# Fitting a minibinder to the strands and loops of an FHA domain

A glycine lies in one strand of the target, a bacterial FHA domain-containing protein, leaving a spot with no side chain in a site rich in arginines. An 80-residue minibinder covers it with a helix and pairs its own short strand with a nearby target strand.

Target sequence: MTITQAAAPTGTAVTIAGTVRTPLTLVRRLTDRQARVGFRVETDAGSYNVHANGILAEMLRLTTHRGDRVIVHGPAVTFSHPAQTIPDLEADSVELDLR

Starting binder: QSMREAIEEFLEEAPGMSEEEKIEAAKRIILEFWFGIPPGELDEYEVEIDDDDLKDLMREIMKNISGFSEEEIERFMKAL

All structures and outcomes here are predictions from a model, and none has been checked by experiment. Each design is compared with the incumbent, the best binder so far, which is initially the starting sequence.

## The paired strand and its approach

I49L edits the binder's strand, where Ile49 rests against target Thr25. Predicted binding is unchanged. Leucine keeps that contact, suggesting that either aliphatic shape fits, although binder Trp34 loses touch with target Gly38. The incumbent stays.

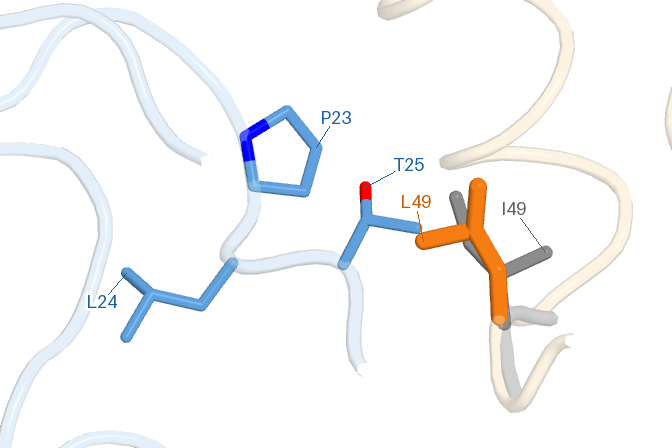
I49L beside target Pro23, Leu24 and Thr25, with the old side chain gray, the new one orange and target residues blue. Each close-up shows one of several predicted models, with close polar atoms joined by dashes; the text goes by what most predictions agree on, which may be fewer bonds.

D43Q removes a charge from the binder's third helix, where Asp43 only grazes target Leu30. The design ties with the incumbent in silico and is set aside. Glutamine is just as peripheral, which probably explains the tie.

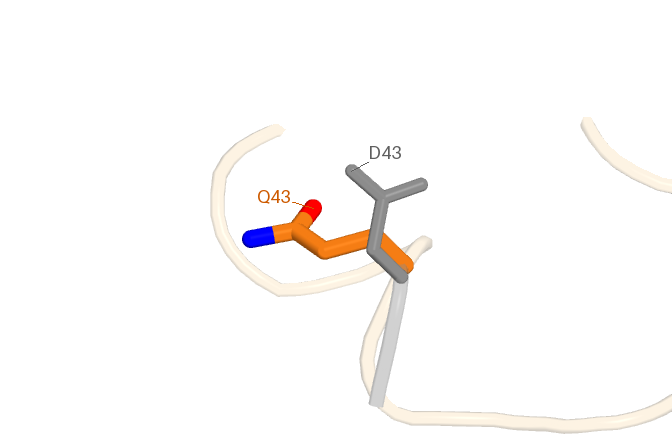
D43Q, with no target residue near enough to draw.

E44G strips the side chain from neighboring binder Glu44, whose backbone hydrogen-bonds to that of target Leu30. Predicted affinity holds steady, and Glu44 stays. Glycine preserves the bond, which needs no side chain. Elsewhere, binder Trp34 reaches target Arg40, while binder Asn64 loses its bond to target Thr85.

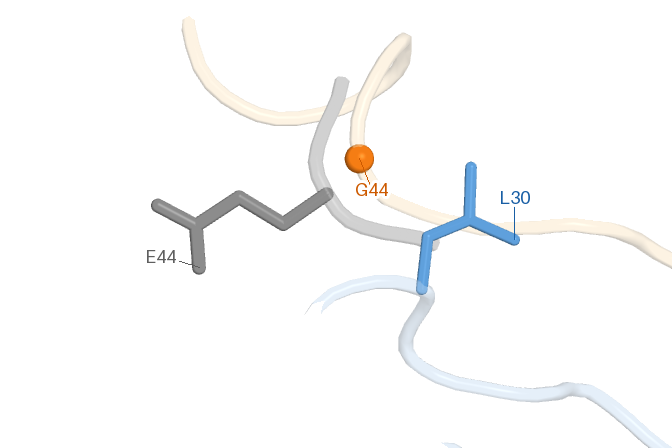
E44G next to target Leu30.

Y45A truncates Tyr45, a residue of the binder's strand that lies against target Arg29. This design is a poorer predicted binder and is dropped. Alanine only brushes target Val27, Arg28 and Leu30. The ring likely offers a broad surface for the long arginine side chain that a methyl group cannot replace.

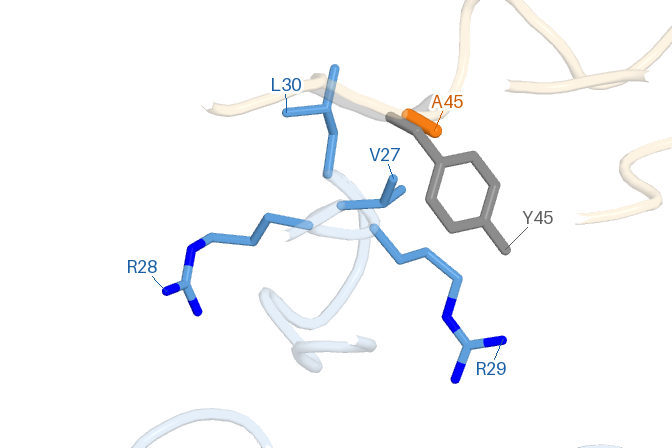
Y45A among target Val27, Arg28, Arg29 and Leu30.

Farther along the strand, E48V replaces binder Glu48, which pairs with target Leu26 through the backbone, leans on it, and forms salt bridges with target Arg28 and Arg61. Predicted binding is about the same, so the incumbent stands. Valine loses the bridges but keeps the pairing and packing. The charges may add little, or valine's preference for strands may offset their loss.

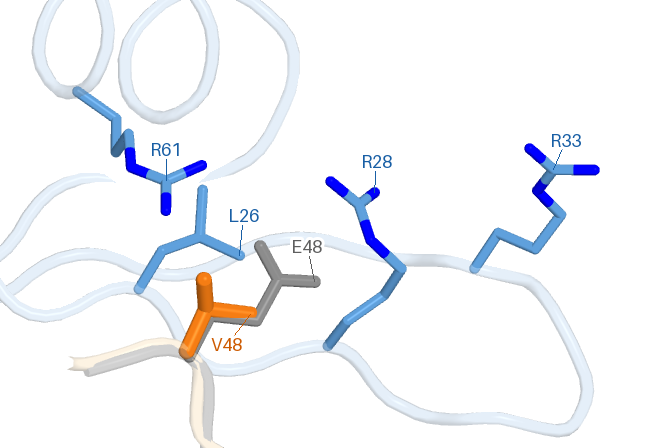
E48V with target Leu26, Arg28, Arg33 and Arg61.

## The second and fourth helices

F35Q edits the binder's second helix, where Phe35 spans target Thr25, Val27, Arg36, Val37, Gly38 and His51. In silico, the design performs on a par with the incumbent, which remains. Gln35 keeps the Val27 contact and hydrogen-bonds to Arg36 and the Thr25 backbone. Binder Glu32 and Phe33 also reach target His81, while binder Ile49 and Asp56 lose contacts. The new interactions plausibly compensate for the missing ring.

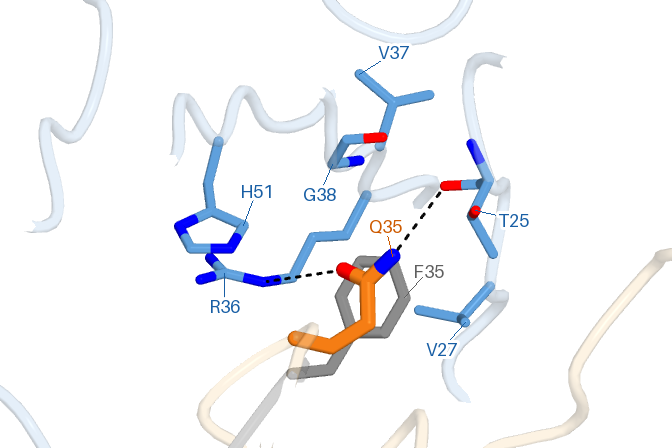
F35Q among target Thr25, Val27, Arg36, Val37, Gly38 and His51.

In the binder's fourth helix, D53L replaces Asp53, which touches target Pro23 and pairs its charge with target Arg66. There is no clear change in predicted affinity, and the edit is not kept. Leucine meets target Thr25 instead. The binder gains contacts at target His81, but its Glu48 releases target Leu26 and its Phe35 leaves target His51, so gains and losses may cancel.

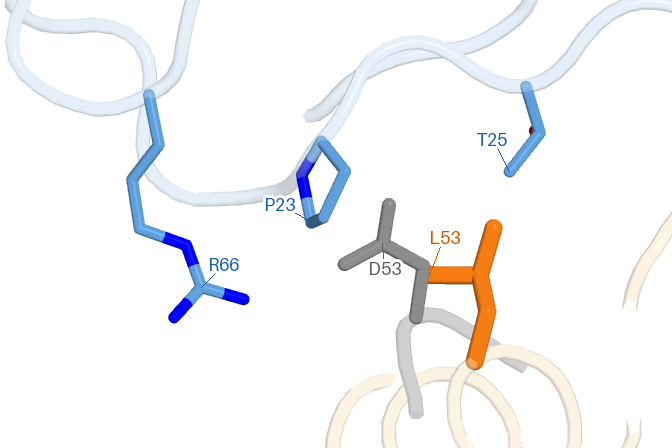
D53L with target Pro23, Thr25 and Arg66.

P38G swaps rigid for flexible in a binder loop, where Pro38 has no lasting contact with the target. Predicted binding is unaffected, and proline stays. Glycine makes no steady contact either, consistent with a position outside the interface.

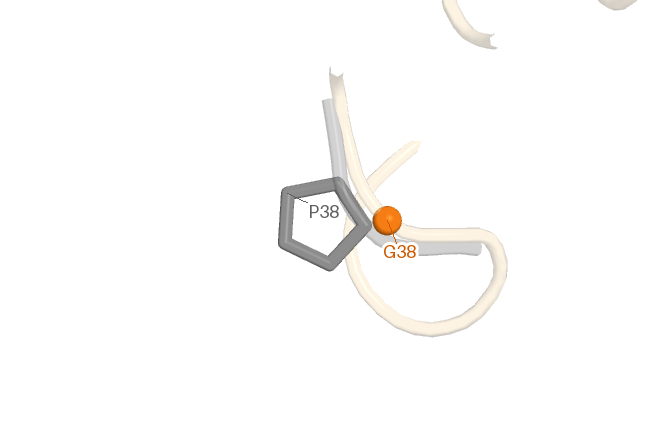
P38G, with no target residue within drawing range.

F35D puts a short acid in place of binder Phe35, the ring that covers the patch around target Val27 and Gly38. The result is a comparable predicted binder, and the incumbent holds. Asp35 still touches Val27, and its backbone bonds to target Arg36. Target Thr25 trades binder Ile49 for Trp34, and Val27 trades binder Val47 for Tyr45. As with glutamine, a new hydrogen bond and rearranged neighbors may cover the loss.

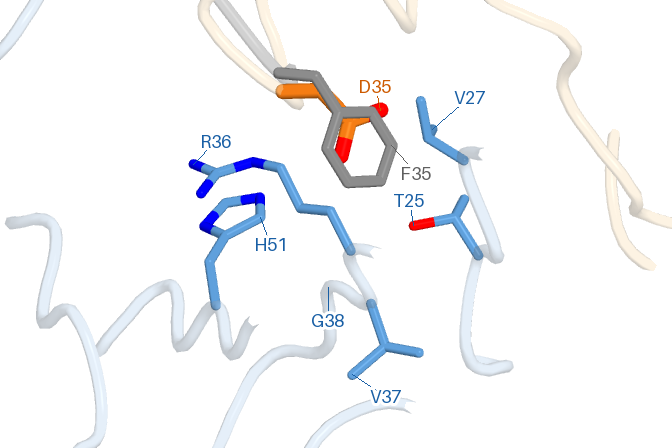
F35D among target Thr25, Val27, Arg36, Val37, Gly38 and His51.

I37Y enlarges Ile37, a binder loop residue with no consistent target partner. Predicted affinity increases, and this design becomes the incumbent. Tyr37 reaches target Val27, and binder Tyr45 takes over from Val47 against the same residue. The aromatic rings probably cover this hydrophobic side chain more effectively.

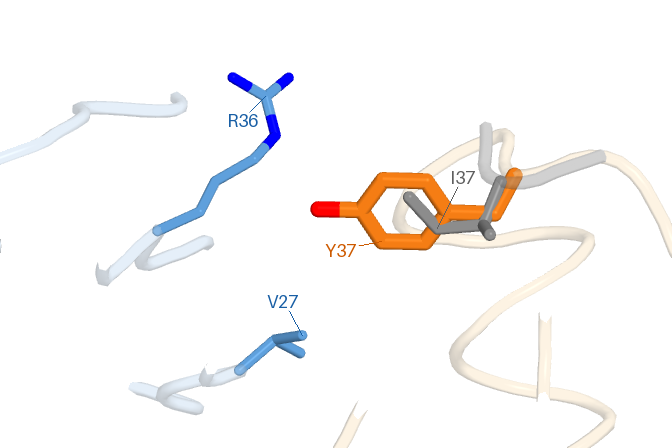
I37Y near target Val27 and Arg36.

W34F shrinks the ring of Trp34 in the binder's second helix. Tryptophan lies over target Gly38, Phe39 and Asn49, with its backbone bonded to target His51. The design underperforms in silico and is discarded. The binder shifts position, placing Phe34 against target Thr22 and Arg40, with a backbone bond to the latter. Binder Leu31 and Phe35 both come off target Val27, a likely cost that their new contacts do not repay.

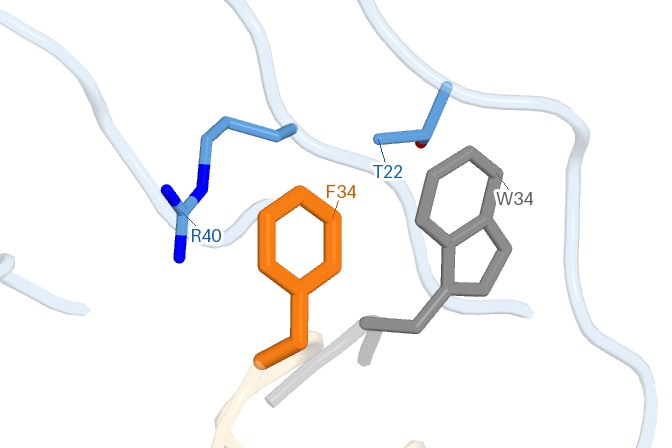
W34F near target Thr22 and Arg40, with the old binder overlaid on the new pose.

E60D shortens Glu60 in the binder's fourth helix, which contacts target Thr22 and forms a salt bridge with target Arg40. Predicted binding is improved, and the edit joins I37Y in the incumbent. Asp60 has the same partners, so the contacts do not explain the gain. A shorter acid might give up less freedom in forming the bridge.

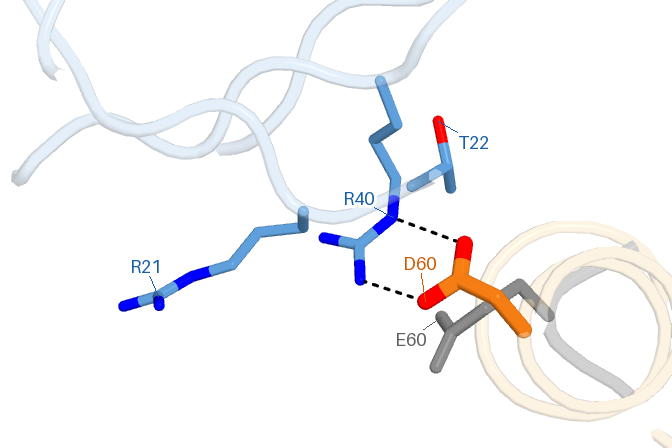
E60D with target Arg21, Thr22 and Arg40.

## The rim and the central patch

E44G is now made on this incumbent, where binder Glu44 still shares a backbone hydrogen bond with target Leu30. Predicted affinity again stays level, and the edit is left out. The bond survives, supporting the view that this position contributes through its main chain.

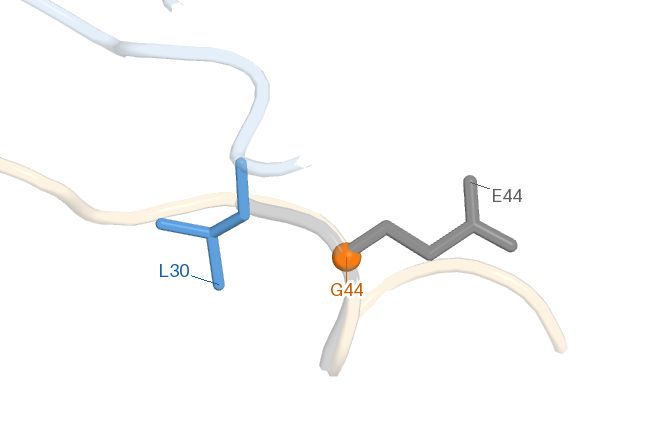
E44G beside target Leu30.

F35L substitutes an aliphatic side chain for binder Phe35, still seated on target Thr25, Val27, Arg36, Val37, Gly38 and His51. Predicted affinity decreases sharply, so phenylalanine stays. Leucine merely skims Val27 and His51, and binder Ile65 loses target Arg40. Leucine seems to supply neither the ring's coverage nor the hydrogen bonds seen with glutamine and aspartate. Those edits were made before I37Y and E60D, however, so the background may also matter.

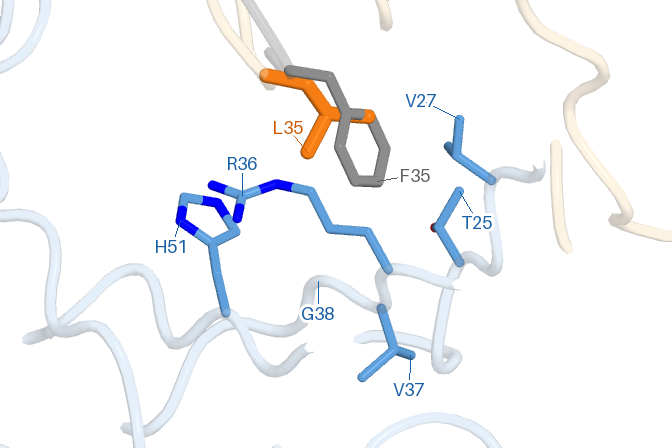
F35L among target Thr25, Val27, Arg36, Val37, Gly38 and His51.

S66Y adds a ring to the binder's fourth helix, where Ser66 makes no sustained target contact. The design outperforms the incumbent in silico and replaces it. Tyr66 lies against Ala83 and Gln84 in a target loop, and the backbones of binder Asn64 and Ile65 bond to target Thr85. Ile65 also moves from target Arg40 to Asn49, while binder Asp56 leaves target Pro23. Tyrosine likely helps hold the loop where those bonds can form.

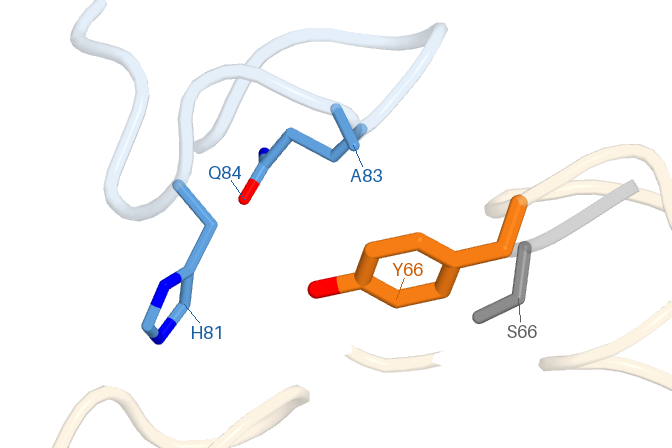
S66Y beside target His81, Ala83 and Gln84.

D53E lengthens binder Asp53, which sits against target Pro23 and bridges to target Arg66. Predicted binding is essentially unchanged, and aspartate is retained. Glutamate keeps Pro23 but loses the salt bridge. As with leucine here, that bridge appears dispensable.

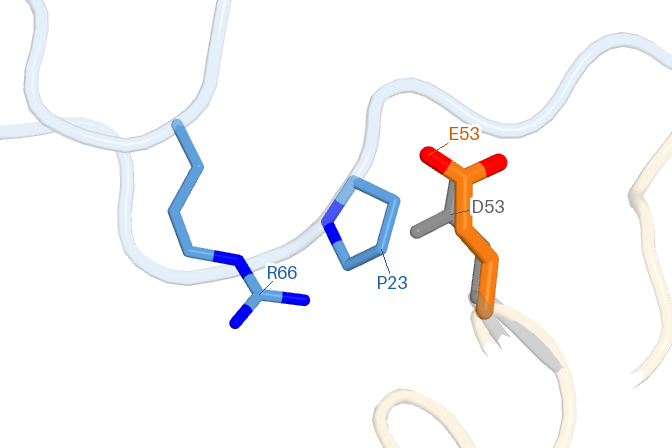
D53E with target Pro23 and Arg66.

W34F is applied to the incumbent carrying I37Y, E60D and S66Y. Here binder Trp34 covers target Gly38 and Phe39, hydrogen-bonds to target Asn49, and bonds through its backbone to target His51. The design is a better predicted binder and becomes the incumbent. Phe34 stays on Gly38, Phe39 and Asn49, with backbone bonds to Asn49 and His51. The edited fourth helix may now steady the binder enough for the smaller ring to settle in place, though the roles of E60D and S66Y in this reversal cannot be separated.

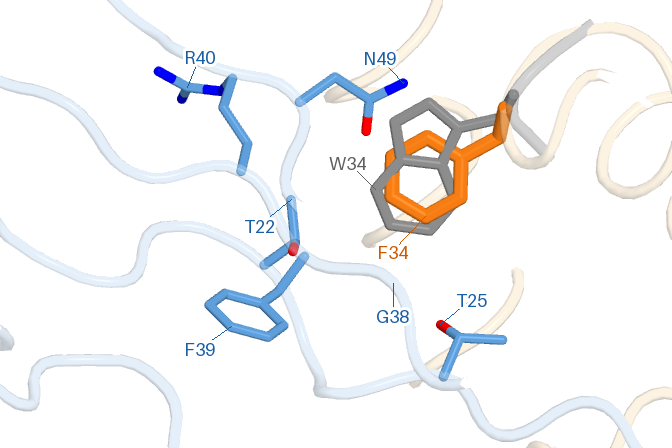
W34F among target Thr22, Thr25, Gly38, Phe39, Arg40 and Asn49.

## The whole interface

The best design overall combines W34F, I37Y, E60D and S66Y. It is a far better predicted binder than the start, and its interface is modelled with confidence.

Final binder: QSMREAIEEFLEEAPGMSEEEKIEAAKRIILEFFFGYPPGELDEYEVEIDDDDLKDLMRDIMKNIYGFSEEEIERFMKAL

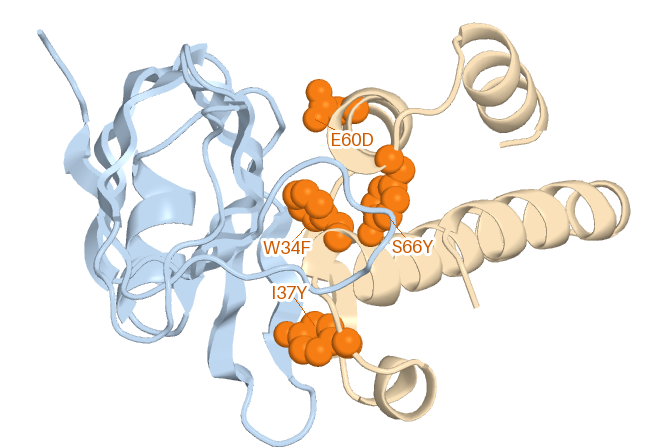
The final complex, with the target pale blue, the binder pale orange and side chains that differ from the start as orange spheres.

The predictions favor aromatic rings at binder positions 34 and 35, over the patch around target Gly38. Phenylalanine is preferred to tryptophan at 34 only with the edited fourth helix. At 35, glutamine and aspartate are tolerated in the starting background but bring no gain. Tyrosine is favored at binder position 45, against target Val27 and Arg29, and at 37, although Tyr37 is not among the final model's steady contacts.

Around this center, the models favor backbone pairing from binder positions 44, 46 and 48 to target Leu30, Arg28 and Leu26. They also favor a short acid at binder position 60, facing target Arg40, and a tyrosine at 66, against target Ala83 and Gln84. The salt bridges from binder positions 48 and 53 appear optional. The edits to avoid, by these predictions, are leucine at 35, alanine at 45, and a smaller ring at 34 where it lets the binder slide off target Val27.